The binder covers a mostly helical surface of an RNA polymerase sigma factor from Pseudomonadota, where nonpolar and aromatic side chains lie among charged ones. It is an 86-residue minibinder with three helices. All structures and rankings here come from computation, and no affinity has been measured.

Target sequence: MFTGDRARFSEWVRLHQSFLYRAAWALSGERSAAQDLVQETFALAWRARRQLRDGVAVQAWLYQILRREAMRVWRERQPWDAWDDAHCEGVAGGFNQVDLRIDLLNALQALNPLHREILVPFYLADMNYEQLALALDIPLGTVMSRLSRARRALRQLLEEEGS

Starting binder: DKEENIMEFLALKILVKIILERLEERGKMSESKLRAFAKFVKSVERKVDEAFDAEYDRDEEGDETDIKAIVESMIQIFRYLLRRLR

In silico complex, binder last:
């Protein structure tokens, strides 16, 4: 019970902390924020550990907690409440304002965070659609369209501003 | 800094994979070339993942320069593929 929970949770940390740190850094764009996000993610996961019934989905479940924390922190930094994909998809300047060689993580930070949060687990963890649905807490039928829109936004950054 | 190079690689991996998918969709590159690029990305991905895991656990030594060379190669691939996309 308590002892078994702690041993299982320790295994989760060992298996997944490297992925969560890389994902957190890709989501936040900076090292110290990523460390804070991972620490908070594991603290929240410990509190919610009884919600998870099967270890098969652990990585996706941990990512769900991580991305919620990342989104909460991002929202708290914004000066306004309202936000939509159209407003953010046209990031000013695109790649022709950014030196691709020097600051590639900032290219990801130019995206709408809703796009970033699905691209990261799809490309970094090779999550399938069912895993993505769990990781993002969205219906399975929504995954394909969300992923398609996120890919398009990043392709627009790659192919030139104003496209 | 080795950690920065690893994170640059993660961004490049996403960008290169998206460009390769787009080139395939538009038929702008032969399937054999697409496979060659995909194989290269997968091979270096494994090396970078192993290097990051070792660095995170602090049990790695003596292999410190491979990540920078990998990132430089990925930058050149990214630039080439981007030109082909356009």
């Amino acid at each position: 019970m308590f002892t078994g929970d702690r041993a299982r949770f320790s295994e989760w940390v060992r298996l997944h902390q490297s992925f969560l740190y890389r994902a957190a850094w890709a989501l936040s764009g900076e090292r110290s924020a990523a460390q804070d996000l991972v620490q908070e993610t594991f603290a929240l996961a410990w509190r919610a550990r009884r919600q998870l019934r099967d270890g098969v989905a652990v990585q996706a479940w941990l990512y769900q907690i991580l991305r919620r924390e990342a989104m909460r922190v991002w929202r708290e930094r914004q000066p306004w409440d309202a936000w939509d994909d159209a407003h953010c998809e046209g990031v000013a300047g695109g790649f022709n304002q950014v030196d691709l060689r020097i600051d590639l993580l900032n290219a990801l930070q130019a995206l709408n965070p809703l796009h970033r949060e699905i691209l990261v687990p799809f490309y970094l963890a090779d999550m399938n659609y069912e895993q993505l649905a769990l990781a993002l807490d969205i219906p399975l039928g929504t995954v394909m369209s969300r992923l398609s829109r996120a890919r398009r936004a990043l392709r627009q950054l790659l192919e030139e501003e104003g496209s | 800094d080795k950690e920065e190079n690893i994170m640059e690689f993660l961004a490049l991996k996403i960008l290169v994979k998206i460009i390769l998918e787009r080139l395939e969709e538009r038929g702008k590159m032969s399937e054999s070339k697409l496979r060659a690029f995909a194989k290269f990305v997968k091979s270096v991905e494994r090396k970078v993942d192993e290097a990051f895991d070792a660095e995170y656990d602090r049990d790695e030594e003596g292999d410190e320069t491979d990540i920078k060379a990998i990132v430089e190669s990925m930058i050149q691939i990214f630039r080439y593929l981007l030109r082909r996309l356009r």

Each candidate is made from, and compared with, the baseline, the best design so far. Substitutions always refer to the binder, and the target's residues are marked as such.

How does a candidate with E8D, I14R, E21K and D49T compare with the starting design?

Prediction: It ranks far lower, with no reliable bound structure. I14 in helix 1 normally rests against target L108, Y123 and L124, a greasy site poorly suited to arginine. E21 and D49 pair with target R151 and R22, respectively, and neither replacement keeps the negative charge. Any of these changes could contribute.

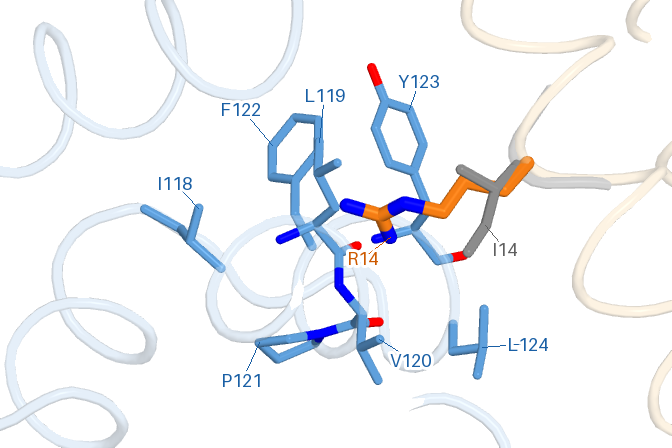
I14R, overlaid on the earlier pose near target Y123 and L124, with the old side chain gray, the new one orange and target residues blue. Dashes in these pictures mark polar contacts in a single prediction; a bond that most other predictions lack is treated as absent in the text.

What follows from I6L, M7Y, I75L and F78L?

Prediction: The set is advantageous and becomes the baseline. M7 lies against target W25. Tyrosine keeps that contact, reaches target G29 and L105, and hydrogen-bonds to target Q109, plausibly because it combines a broad ring with a polar tip. L6 makes no stable contact. In helix 3, L75 and L78 only graze target L104, and F78's contacts with target L100 and L158 are gone. Y7 is an appealing explanation, though it is not tested alone.

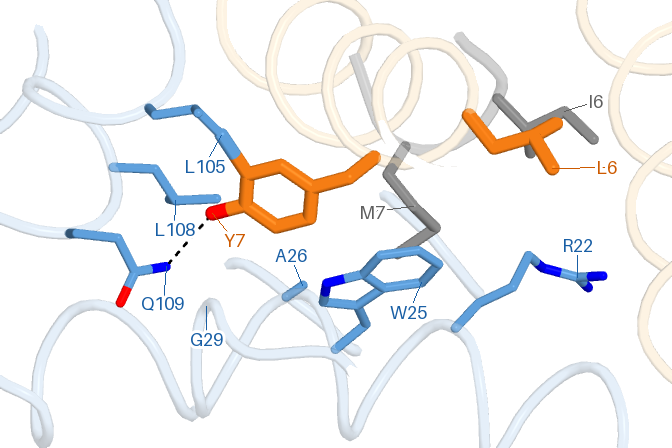
M7Y and I6L near target W25, G29, L105 and Q109.

How do E8D, A11K, F52Y and L82R fare?

Prediction: They rank worse. D8 and K11 meet target L105, and R82 hydrogen-bonds to the backbone of target L158. However, K11 and R82 bring charge to positions that make nonpolar contacts, which may be costly. In helix 2, Y52 touches target S18 in place of F52's partners, target Y21, R22 and W25.

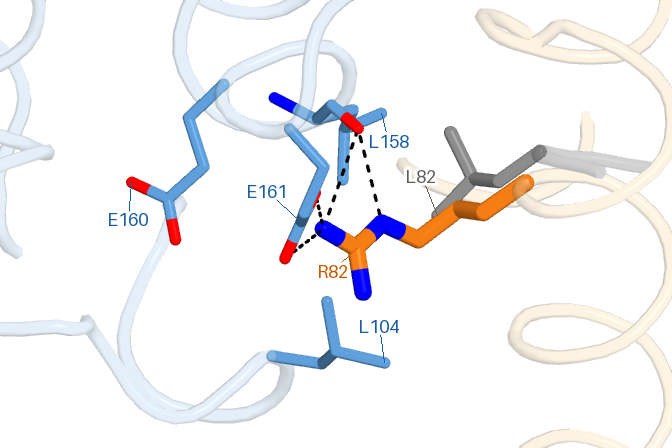
L82R among target L104, L158, E160 and E161.

What is the effect of K17V, I18K, Y56F and L82Q?

Prediction: The loss is large, and no dependable pose emerges. In the baseline, I18 nestles among target L119, Y123, R151, L154 and R155. Lysine would put a positive charge beside both nonpolar groups and arginines, a likely mismatch. Glutamine also makes position 82 polar where leucine meets target L158.

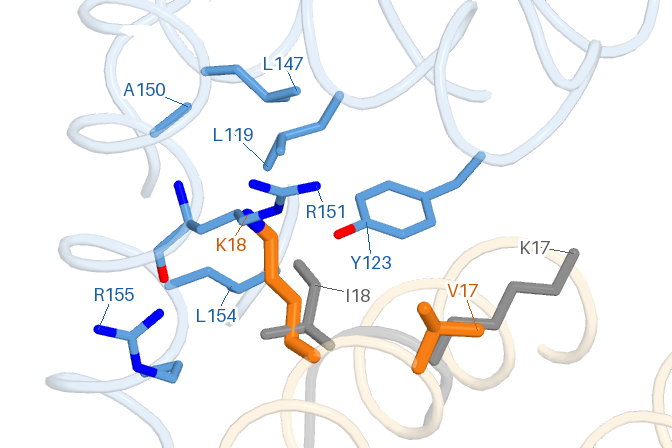
I18K and K17V, overlaid on the earlier pose near target L119, Y123, R151 and L154.

Where do E3V, L10M, K17I and R22M rank?

Prediction: They rank below the baseline. V3 stays beside target W25 and R31 but cannot form glutamate's salt bridge to that arginine. M10 adds contact with target W25, I17 keeps target Y123, and M22 removes a positive charge near target R155. These seemingly reasonable changes may not offset the missing bridge and I18's lost contact with target L119.

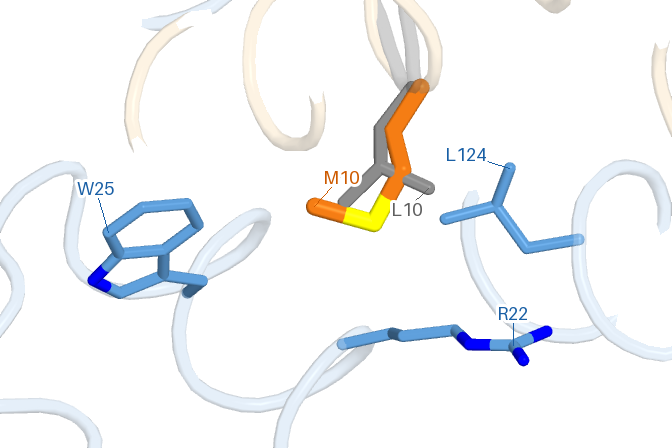
L10M beside target R22, W25 and L124.

What happens with K13L, I18A, A38E and M74L?

Prediction: The combination is damaging. A18 retains target Y123 and L154 but no longer reaches target L119, R151 or R155, suggesting that a methyl group underfills the site. L13 settles more firmly against target L124, while positions 38 and 74 have no lasting target contact before or after.

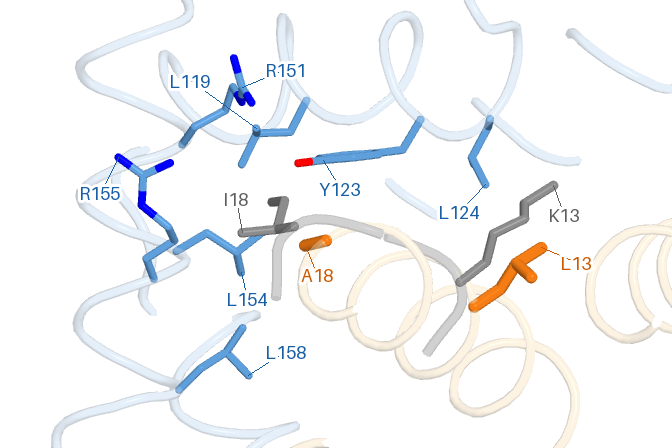
I18A and K13L near target L119, Y123, L124 and L154.

How does the binder respond to K13L, K17M, D49L and F52Y?

Prediction: It ranks much worse and cannot be placed with confidence. Leucine removes D49's salt bridge to target R22, while tyrosine adds a hydroxyl to the neighboring ring that lies against target Y21, R22 and W25. Disturbing this patch may matter, but the two lysine replacements beside target Y123 could also contribute.

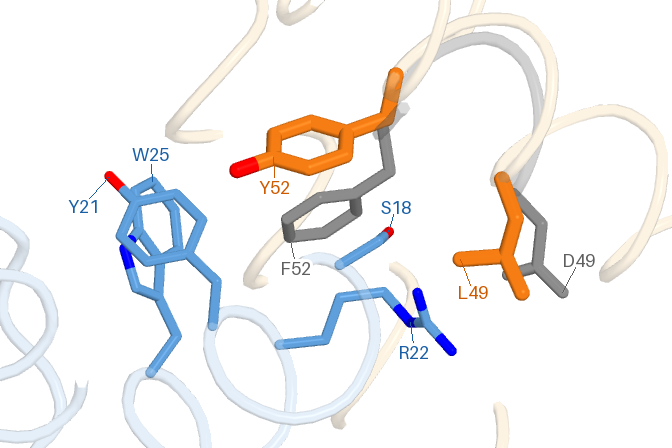
F52Y and D49L near target Y21, R22 and W25.

What do E3D, E55A, E60D and R79E do?

Prediction: They bring a gain, and all four carry forward in the new baseline. D3 preserves the salt bridge to target R31. The other three positions previously lack stable contacts. Now A55 touches target W25 and makes a backbone hydrogen bond to target R31, D60 in a loop pairs with that same arginine, and E79 in helix 3 pairs with target R101. Better charge matching is a plausible cause, though individual contributions are unresolved.

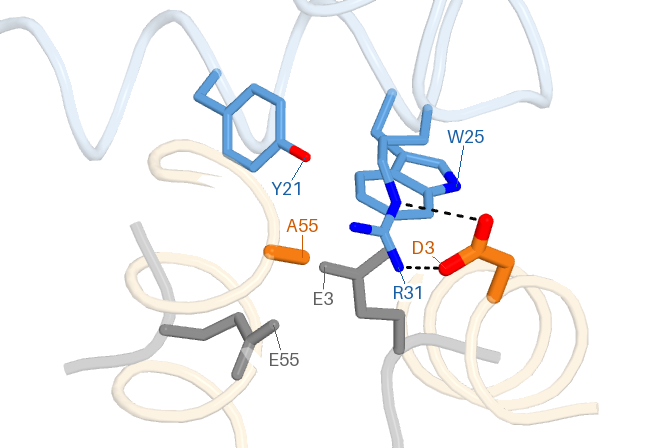
E3D and E55A near target Y21, W25 and R31.

What comes of E21D, D53N, L75A and L78H?

Prediction: Binding is predicted to be severely impaired, with no trustworthy pose. E21 hydrogen-bonds to target Y123 and pairs with target R151, a span aspartate may be too short to cover. A75 and H78 shrink or polarize the leucine surface facing target L104, and N53 neutralizes the hydrogen-bond partner of target S18.

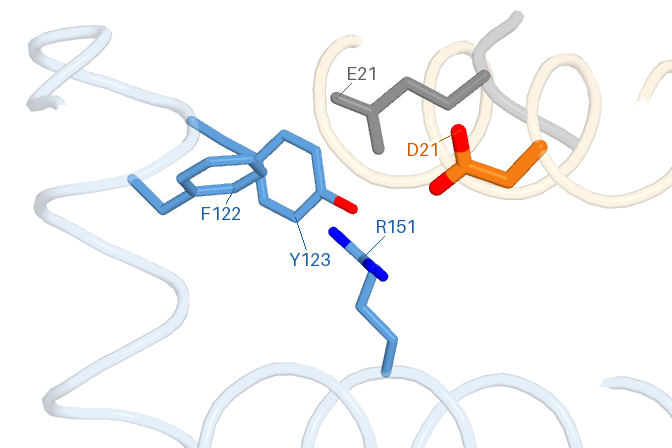
E21D near target F122, Y123 and R151.

How do L15A, R22A, D49K and Y56A compare with the baseline?

Prediction: They rank lower. L15 contacts target A107, L154 and L158, whereas alanine meets only target L104. A56 gives up tyrosine's contacts with target Q17, Y21, Q35 and V38. K49 replaces an attraction to target R22 with a like charge. Removing the binder's R22 from beside target R155 may ease repulsion, but evidently not enough to compensate.

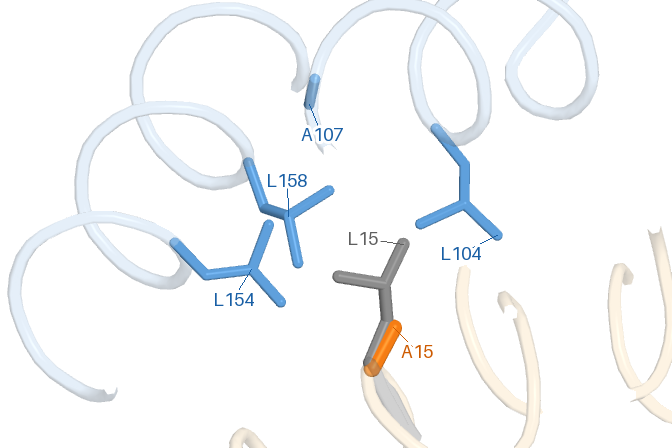
L15A near target L104, A107, L154 and L158.

What is expected of L6K, I14V, L15N and K17L?

Prediction: They are highly damaging, leaving the binding arrangement uncertain. Valine trims the side chain that fits among target L108, V120, Y123 and L124. Asparagine puts a polar amide against target L154 and L158, and K6 brings charge beside target W25. Together they probably weaken the nonpolar face of helix 1.

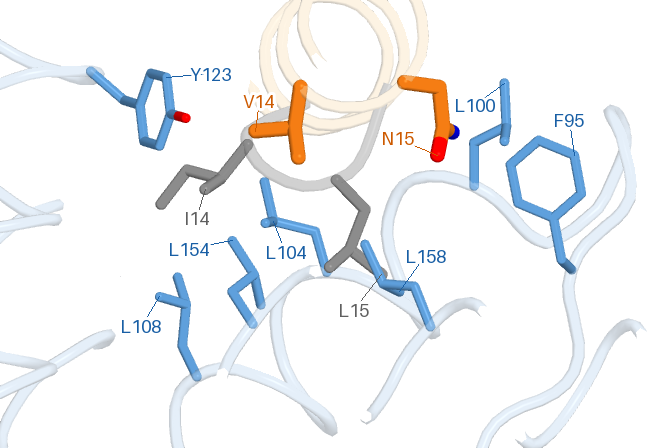
I14V and L15N near target L108, Y123, L154 and L158.

Where does a candidate with I14L, E21D, L75A and L85F land?

Prediction: It ranks far worse. L14 keeps target L108 and Y123 but trades target V120 and L124 for L119, hinting that shape matters as well as greasiness. D21 still hydrogen-bonds to target Y123 but loses the bridge to target R151. A75 no longer reaches target L104, and F85 meets target R155 instead of E159.

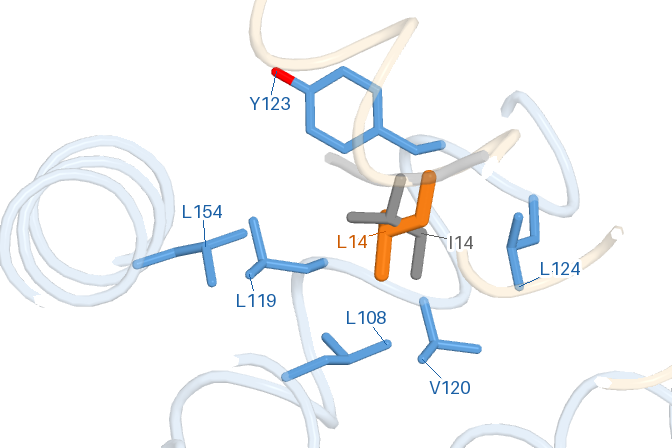
I14L among target L108, L119, V120, Y123 and L124.

What results from K17R, Y56A, V71L and E72M?

Prediction: A large loss results. R17 keeps lysine's contacts with target Y123 and adds a salt bridge to target D126. However, A56 again loses the tyrosine's contacts, M72 drops the bridge to target R101, and L71 loses a light touch on target L105. These losses probably outweigh the new ion pair.

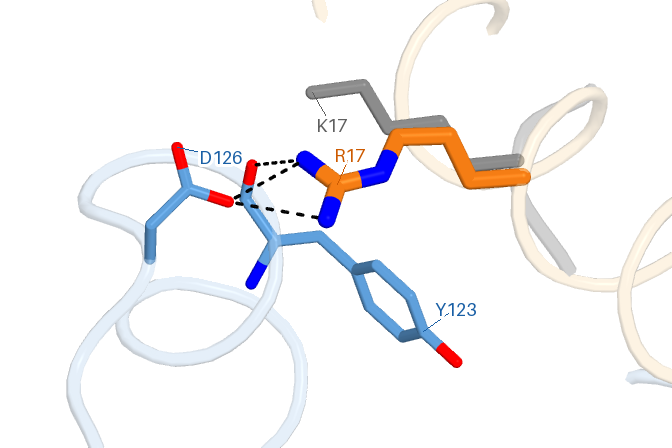
K17R beside target Y123 and D126.

How do D3E, L6I, R22M and L82F perform?

Prediction: They rank much lower. E3 retains the bridge to target R31, but I6 loses leucine's contact with target W25. M22 touches target R155 and E159, and F82 shifts from target L104 to L158. Elsewhere, Y7 loses its packing against target Q109. These modest changes do not clearly explain so large a drop.

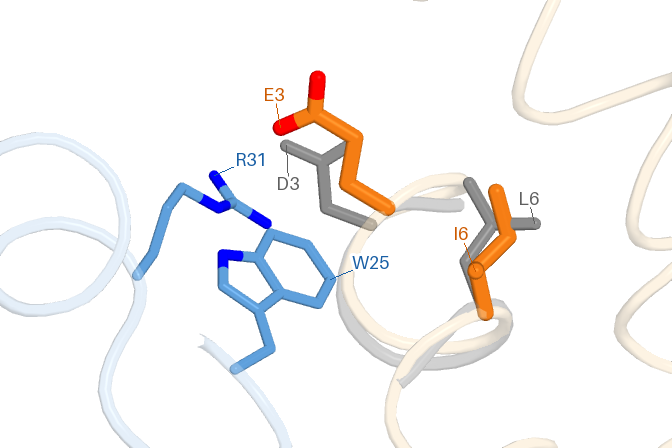
D3E and L6I near target W25 and R31, with the old binder overlaid on the new pose.

What is the outcome of L6W, I18R, D60Y and L75W?

Prediction: The set is strongly damaging and yields no convincing complex. Like lysine before it, R18 would force positive charge between target L119, L154 and R155. Y60 cannot keep the salt bridge to target R31, and the tryptophans may crowd the spaces beside target W25 and L104.

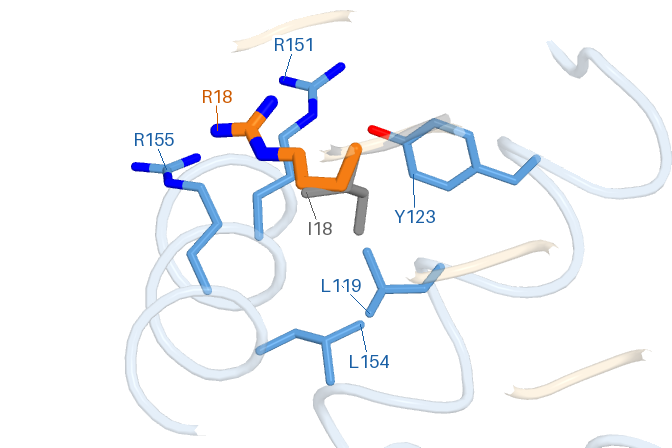
I18R, overlaid on the earlier pose near target L119, Y123, L154 and R155.

What changes with Y7F, L10M, A11V and K17V?

Prediction: The candidate ranks worse. Without the hydroxyl, F7 loses the hydrogen bond to the backbone of target Q109 and touches only target W25. M10 loses target W25 and A26, and V17 loses the hydrogen bond to the backbone of target Y123. V11 adds contact with target L105, apparently too little in return.

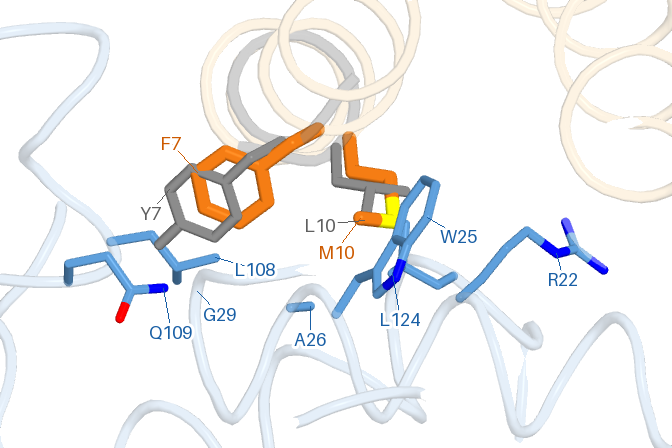
Y7F and L10M near target W25, A26, Q109 and L124.

How do D3S, Y7R, L10F and E72W rank?

Prediction: They fall far below the baseline. S3 and W72 give up salt bridges to target R31 and R101. R7 keeps target W25 and G29 but loses A26 and Q109, while F10 retains only target R22. Both charge pairing and close fit appear to suffer.

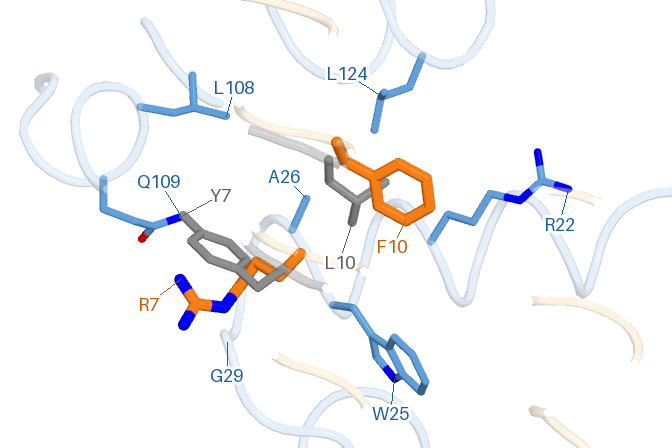
Y7R and L10F near target R22, W25, A26 and Q109.

The best design overall carries E3D, I6L, M7Y, E55A, E60D, I75L, F78L and R79E. It ranks far higher than the start, and its modelled interface is confident.

Final binder: DKDENLYEFLALKILVKIILERLEERGKMSESKLRAFAKFVKSVERKVDEAFDAAYDRDDEGDETDIKAIVESMLQILEYLLRRLR

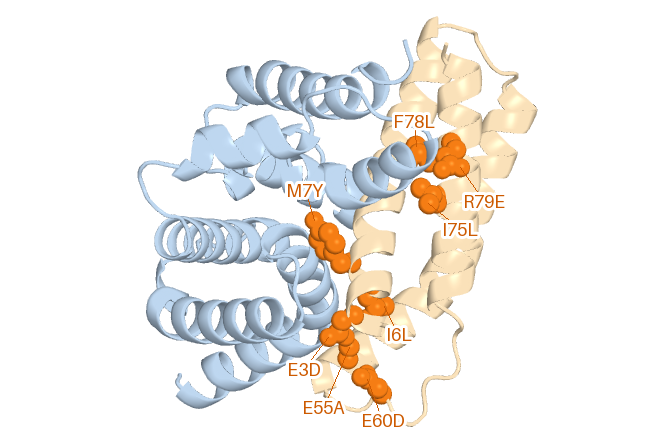
The final complex, with the target pale blue, the binder pale orange and side chains that differ from the start as orange spheres.

Because substitutions come in groups, preferences at single positions remain inferences. The predictions favor a closely fitted nonpolar face on helix 1: L10, I14, L15 and I18 against target W25, L108, Y123, L124, L154 and L158. They favor Y7, whose ring meets target W25 and whose hydroxyl can reach target Q109, along with K17 beside target Y123. F52 and Y56 supply aromatic surface on helix 2, and leucines at 75, 78 and 82 cover target L104.

Around this core, the predictions favor acids facing the target's arginines: D3 and D60 at R31, the longer E21 at R151, D49 at R22, and E72 and E79 at R101. They disfavor charge at 14 or 18, smaller side chains at 15, 18 or 56, and removal of those acids. Even conservative changes at 14 and 21 appear only in candidates that rank far lower.